Engineer: A histidine sits at the very start of the target's first helix, at a site that combines helix and strand. The target is a Bacillaceae acyltransferase, possibly just one domain, and the binder is a nanobody, numbered sequentially.

Target: MHFELLLEAILGQREIIHELECSICGFNETYYRDPVTKQSIGRACKTCNFVQKFEGVKLAEERAS

Starting nanobody: QVQLVESGGGSVQAGGSLRLSCAASGRTSSIYLMAWFRQAPGKERENVAVINWSSGSTYYAESVKGRFTISRDNAKNTVYLQMNSLKPEDTAVYYCAAYSGSDNFYNLSLDDFYWGQGTQVTVSS

The two are predicted to dock like this:
């Protein structure tokens, strides 16, 4: 399974915040935070093979997808 | 615009070691990840090891953890896979792959990777 290892390589150590419906495929996408700092670090949809890594403080985009 | 050339494959007996090399050329400055995949006959191609090109952080599939080591030679734009304690189930074509990311969005479909030609590794019991 290639997605999980690549996801770890991009986001690193991560903790799930919640899941939302993926606007592209209708399946779930997962939102992640840094387990130490608790900062939001990214989101991913396994069905779409998609990862977004958040850069710093992107609060306006935090709940949009 | 990235070319990858693998080398180092061959036949060894179980318990043996091999070292694979993958030389990258072209627009290597845009490479974000380098990885090794493998594909045995009748099976899907699977990710074996990943190295983050900038940070040097490494990640391994559970089936090879503790036996395989991915590394990078920055001066040669080359990534290596040191394979120790080889088992017959490690027999496969090993592929070097590069992902050339440009921002914080990553499409991890295998179609978005650059691929080498593959090198055969055969482990006999």
């Amino acid at each position: 399974m290639h997605f999980e290892l690549l996801l770890e390589a991009i986001l690193g150590q991560r903790e799930i915040i919640h899941e939302l419906e993926c606007s592209i495929c209708g399946f779930n996408e997962t939102y992640y935070r840094d387990p130490v700092t608790k900062q939001s670090i990214g989101r991913a949809c396994k069905t779409c093979n998609f990862v977004q890594k958040f850069e710093g403080v992107k609060l306006a985009e935090e709940r949009a997808s | 615009q990235v070319q990858l050339v693998e080398s180092g494959g061959g036949s060894v007996q179980a318990g043996g070691s091999l070292r694979l090399s993958c030389a990258a050329s072209g627009r290597t400055s845009s490479i974000y990840l380098m990885a090794w995949f493998r594909q045995a006959p009748g099976k899907e191609r699977e990710n074996v090891a990943v190295i983050n090109w900038s940070s040097g952080s490494t990640y391994y599939a559970e089936s090879v953890k503790g036996r395989f080591t991915i590394s990078r030679d920055n001066a040669k734009n080359t990534v290596y896979l040191q394979m120790n304690s080889l088992k017959p189930e490690d027999t496969a074509v090993y592929y070097c792959a590069a992902y050339s990311g440009s921002d914080n969005f990553y499409n991890l479909s295998l179609d978005d990777f650059y691929w080498g030609q593959g090198t055969q590794v055969t482990v006999s019991s």

Analyst: Nothing is measured in a lab: structures are computed, and each effect is judged from the modelled interface. The binder's framework and CDR2 lie against that helix, from target His2 to Ala9, while CDR3 also pairs with the target strand from Asn49 to Lys53. Each trial modifies the template, the best design so far.

Engineer: What comes of p.Tyr32Phe, p.Val50Ile and p.Phe105Met, one in each CDR?

Analyst: Predicted binding is weaker, with no reliable placement of the nanobody. In the template, Tyr32 only grazes the target, Val50 rests on target Leu5, Leu6 and Ala9, and Phe105 meets target Phe50 and Gln52. Isoleucine may crowd the helix, or methionine may replace the ring poorly, but neither is tested separately.

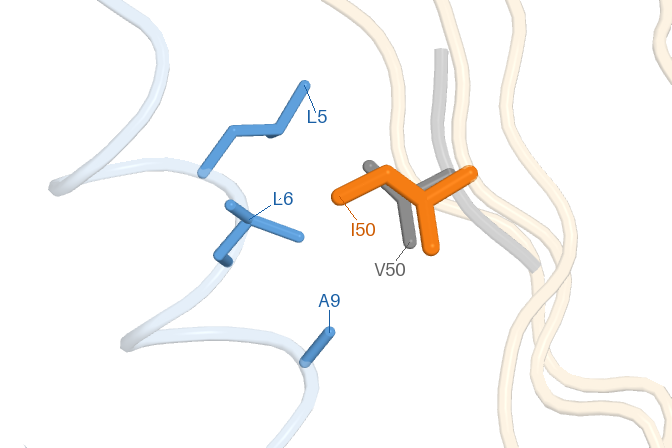
Binder p.Val50Ile beside target Leu5, Leu6 and Ala9, with the old side chain gray, the new one orange and target residues blue. Throughout, dashed lines are the polar contacts of just the one model drawn; the description keeps to bonds found in a majority of the models.

Engineer: And p.Tyr59Glu in CDR2, with p.Asn107Arg and p.Leu108Pro in CDR3?

Analyst: The combination underperforms in silico, and its pose is uncertain. Binder Leu108 normally touches target Phe3, Leu6, Ile10 and Val51 and bonds backbone to backbone with Asn49. Proline lacks the amide hydrogen such pairing can need. Glutamate might also repel target Glu8, which Tyr59 touches. Asn107 has little contact to lose.

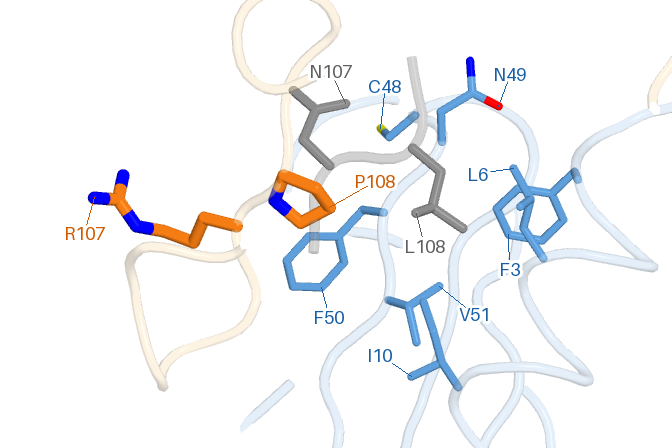
Binder p.Leu108Pro and p.Asn107Arg, laid onto the template's pose, near target Phe3, Leu6, Ile10 and Asn49.

Engineer: How about p.Leu33Glu in CDR1, with p.Asn52Ser and p.Tyr59His in CDR2?

Analyst: That is inferior by the score and yields no dependable structure. Binder Leu33 and Asn52 only brush the helix, while Tyr59 covers target Leu5, Glu8 and Ala9. A charge at 33, near nonpolar target Leu6 and Ile10, is one plausible cost.

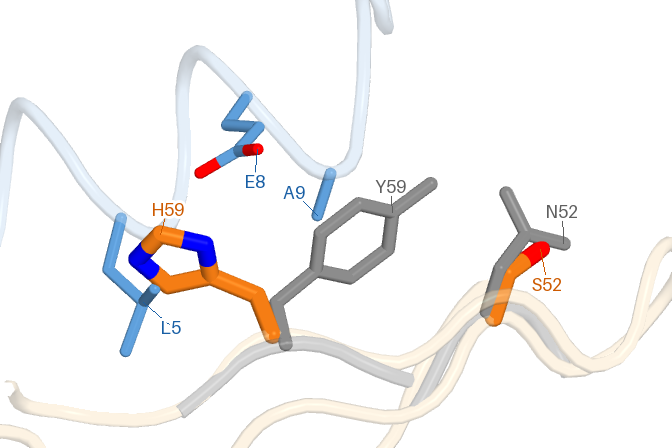
Binder p.Tyr59His and p.Asn52Ser, overlaid on the template's pose, with target Leu5, Glu8 and Ala9.

Engineer: Suppose p.Asn52Tyr and p.Tyr59Ile come with p.Tyr106Arg in CDR3?

Analyst: Expect a weaker binder, whose position is unresolved. Binder Tyr106 lies on target Ile10 and Val51, a greasy patch that arginine may suit poorly. Extra bulk at 52 or the lost ring at 59 could also matter.

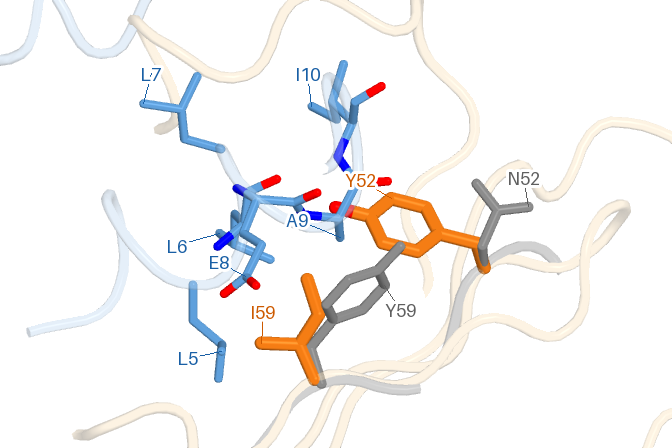
Binder p.Tyr59Ile and p.Asn52Tyr, superimposed on the template's pose, along target Leu5 to Ile10.

Engineer: What about p.Tyr59Val, p.Asn104Arg and p.Tyr106Thr?

Analyst: Predicted binding is about the same, so the template stays. Binder Val59 touches the same helix residues as tyrosine. Arg104 and Thr106 keep their backbone bonds to target Lys53 and Val51, respectively, but stop packing against them. Binder Asp103 gains a salt bridge to Lys53, which may offset those losses.

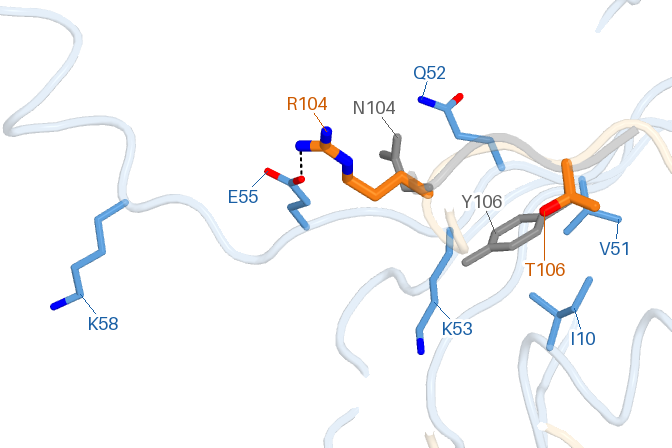
Binder p.Asn104Arg and p.Tyr106Thr near target Ile10, Val51, Lys53 and Glu55.

Engineer: Take p.Val50Ala, p.Tyr106Asn and p.Leu110Pro together.

Analyst: They are predicted to diminish binding, and no convincing complex emerges. All three alter side chains that cover the target: Val50 on the helix, Tyr106 on Ile10 and Val51, and CDR3's Leu110 on His2. Lost nonpolar coverage is plausible, though no single change can be blamed.

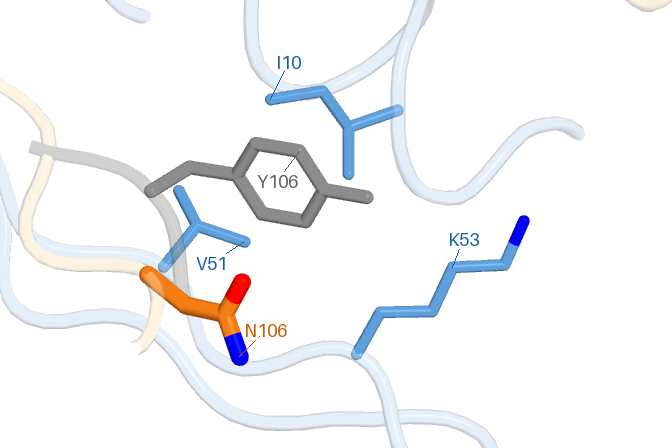
Binder p.Tyr106Asn, placed on the template's pose, beside target Ile10, Val51 and Lys53.

Engineer: What does p.Asn104Glu do alone?

Analyst: It underperforms in silico, without a trustworthy pose. Binder Asn104 lies against both target Lys53 and Glu55. Since arginine was tolerated here in combination, repulsion from Glu55 may outweigh any attraction to Lys53.

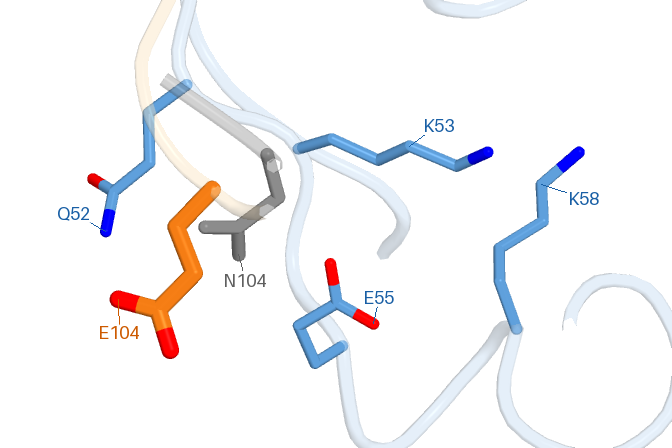
Binder p.Asn104Glu among target Gln52, Lys53, Glu55 and Lys58.

Engineer: And p.Tyr59Arg with p.Ser109Tyr in CDR3?

Analyst: The pair is inferior by the score, leaving the docking uncertain. Arginine might reach target Glu8, but may cover Leu5 and Ala9 less well than tyrosine. Binder Ser109 only skims target Asn49, and a large ring may not fit there.

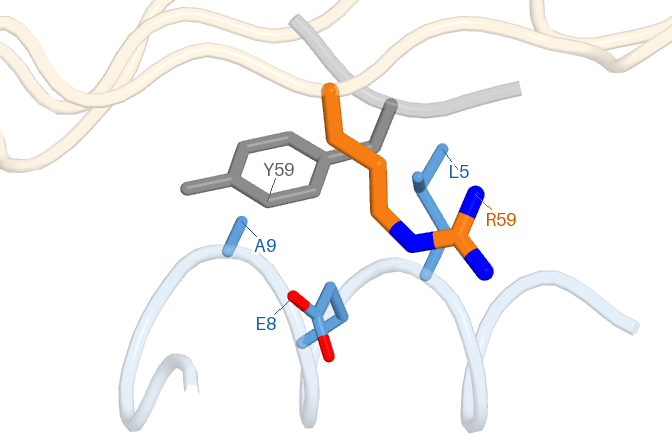
Binder p.Tyr59Arg beside target Leu5, Glu8 and Ala9.

Engineer: How does p.Val50Arg fare by itself?

Analyst: Predicted binding is weaker, and the nanobody finds no clear position. Valine sits against target Leu5, Leu6 and Ala9, so a long, charged side chain probably lacks both room and a partner there.

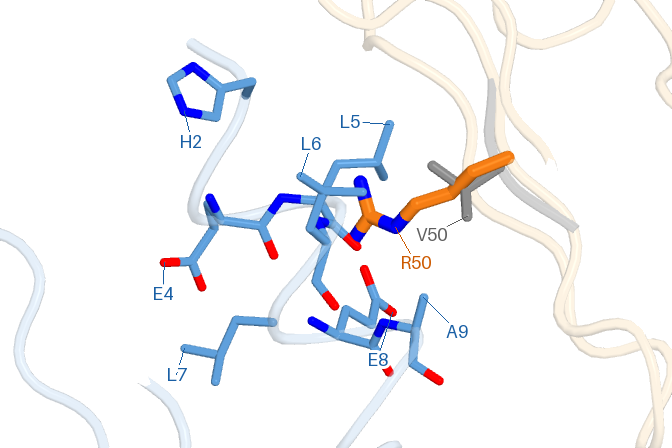
Binder p.Val50Arg, modelled onto the template's pose, by target His2 and Glu4 to Ala9.

Engineer: What about p.Asn52Lys?

Analyst: It is predicted to boost binding and becomes the template. Where asparagine hardly reached target Ala9, lysine hydrogen-bonds to its backbone and forms a salt bridge with target Glu61. Length and positive charge seem to suit this polar spot. Binder Tyr59 also gains a bond to Glu61, and Leu33 now meets target Leu6. Binder Val50 leaves Leu6, and Asn104 stops packing against target Lys53.

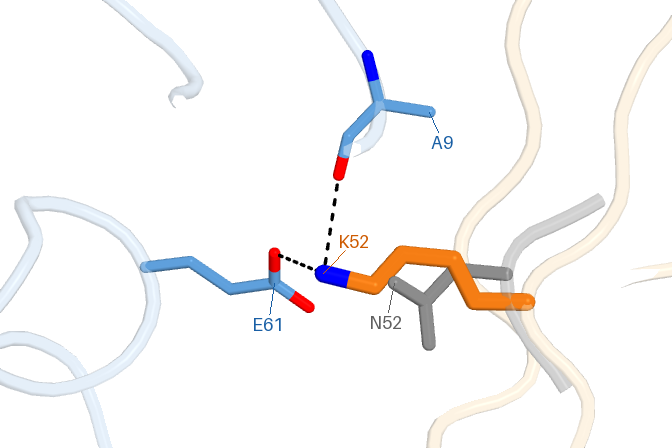
Binder p.Asn52Lys with target Ala9 and Glu61.

Engineer: With Lys52 in place, what does p.Leu108Val do?

Analyst: It underperforms in silico. Valine keeps the backbone bonds to target His2 and Asn49 and the contacts with Phe3 and Leu6. It adds packing against Asn49 but no longer reaches Ile10, a possible cost in this template.

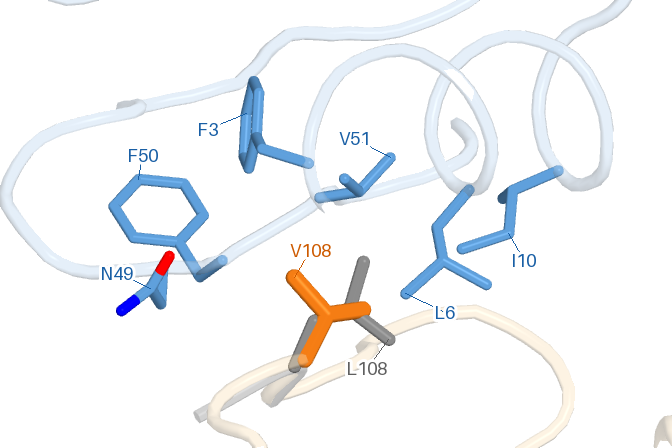
Binder p.Leu108Val near target Phe3, Leu6, Ile10 and Asn49.

Engineer: And p.Tyr106Thr on its own?

Analyst: That is expected to be a weaker binder. Threonine still touches target Ile10 but loses both packing and backbone pairing with Val51. The backbone bonds from binder Asn104 to target Lys53 and from Leu108 to target His2 also go, as does framework Phe37's contact with His2. The ring may steady the loop, although threonine was tolerated earlier alongside other changes.

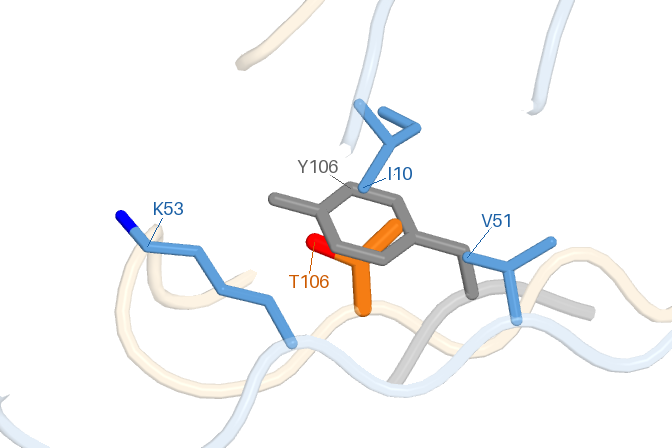
Binder p.Tyr106Thr beside target Ile10, Val51 and Lys53.

Engineer: What happens with p.Asp103Gly and p.Asn104Leu in CDR3?

Analyst: Predicted binding is stronger, and both are carried forward. Leucine keeps the backbone bond to target Lys53 and adds packing against Lys53 and Glu55, probably along their nonpolar stems. Binder Tyr106 now rests on Lys53 too. Asp103 had no stable contact, and glycine only grazes Lys53 but may let the loop adjust. Their contributions cannot be separated.

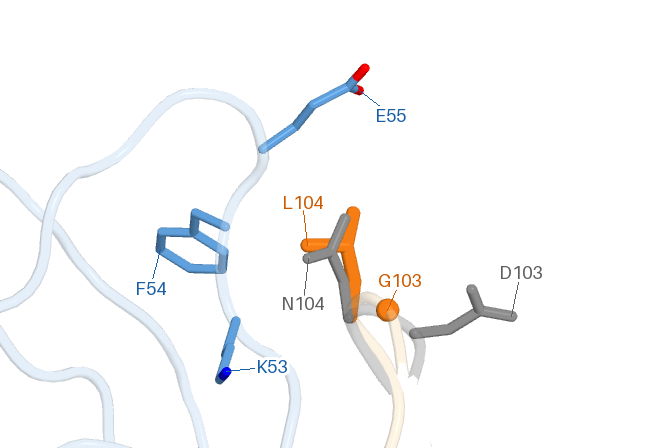
Binder p.Asn104Leu and p.Asp103Gly near target Lys53, Phe54 and Glu55.

Engineer: How about p.Ser57His in CDR2?

Analyst: The score is essentially unchanged, so it is not adopted. Serine already hydrogen-bonds to target Glu61. Histidine keeps that bond and leans on the glutamate, to no evident benefit.

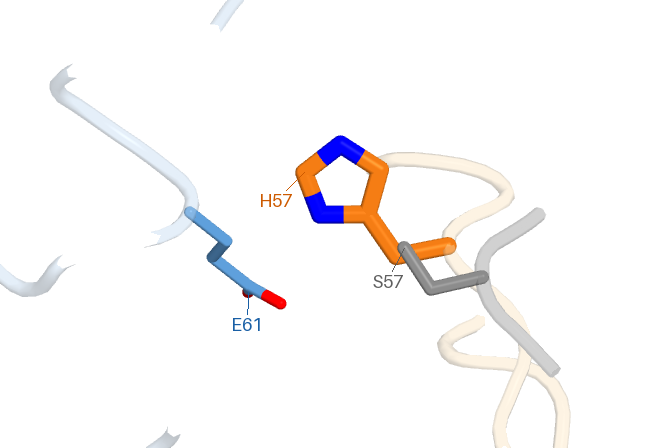
Binder p.Ser57His beside target Glu61.

Engineer: And p.Ser57His combined with p.Leu108Val and p.Asp112Asn?

Analyst: This outperforms the template in silico and replaces it. Binder His57 again bonds to and packs against target Glu61, while Val108 again loses target Ile10 but keeps its backbone bonds. CDR3 position 112 makes no lasting contact before or after, so the contacts don't explain the gain. Removing a negative charge might help, but that change is never isolated.

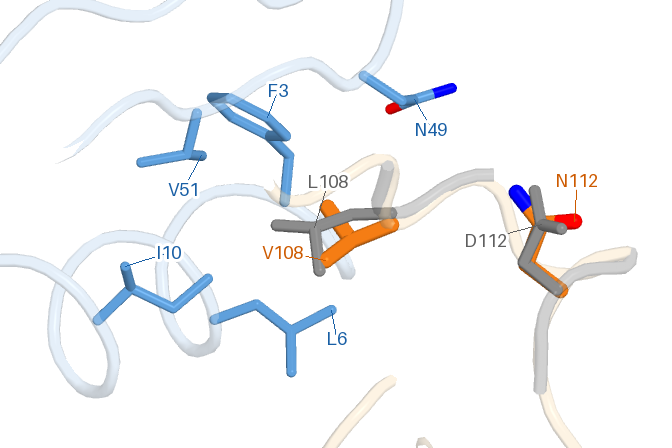
Binder p.Leu108Val and p.Asp112Asn, with target Phe3, Leu6, Ile10, Asn49 and Val51.

Engineer: What of p.Leu33Arg with p.Val108Ile?

Analyst: Predicted binding is far weaker, with no credible pose. Binder Leu33 now lies on target Leu6, where arginine would put a charge against a nonpolar surface. Isoleucine seems milder, since leucine and valine both fit at 108, but its shape could matter too.

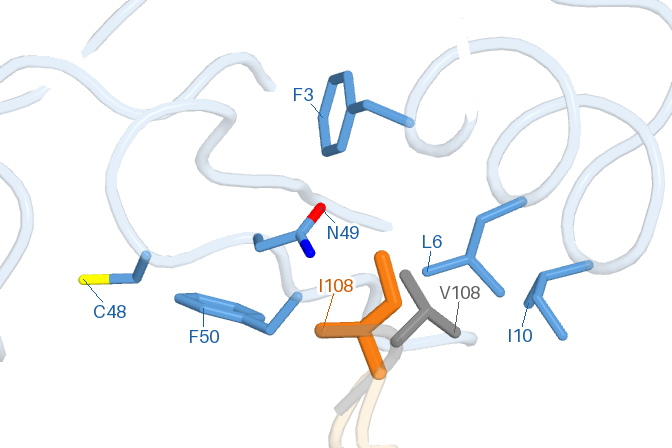
Binder p.Val108Ile near target Phe3, Leu6, Ile10 and Asn49.

Engineer: Which design is best overall?

Analyst: The one carrying p.Asn52Lys, p.Ser57His, p.Asp103Gly, p.Asn104Leu, p.Leu108Val and p.Asp112Asn. It is expected to be a far stronger binder than the start, and its interface is confidently predicted.

Final nanobody: QVQLVESGGGSVQAGGSLRLSCAASGRTSSIYLMAWFRQAPGKERENVAVIKWSSGHTYYAESVKGRFTISRDNAKNTVYLQMNSLKPEDTAVYYCAAYSGSGLFYNVSLDNFYWGQGTQVTVSS

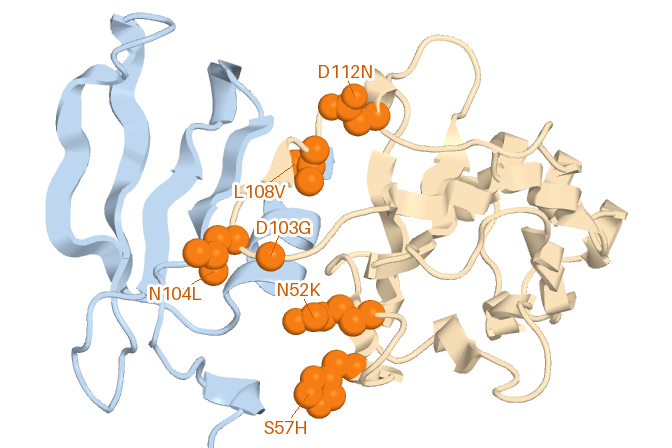
The whole final complex, with the target pale blue, the binder pale orange and side chains that differ from the start as orange spheres.

Engineer: So what does this target want from a binder?

Analyst: The predictions favor mostly nonpolar cover for the target helix: binder Leu33 and Phe113 on Leu6, Val50 and Tyr59 on Leu5, and Phe37 and Leu110 on His2. Around target Glu61 they favor hydrogen-bond donors, above all Lys52, supported by Tyr59 and by histidine or serine at 57.

Along the target strand, they favor backbone pairing through binder positions 104, 106 and 108, with leucine at 104, aromatic rings at 105 and 106, and leucine or valine at 108, depending on the other changes. They disfavor arginine at 50, glutamate at 104 and, in the Lys52 template, threonine at 106. Charges at 33 and proline at 108 or 110 also look risky, though that evidence comes only from combined changes.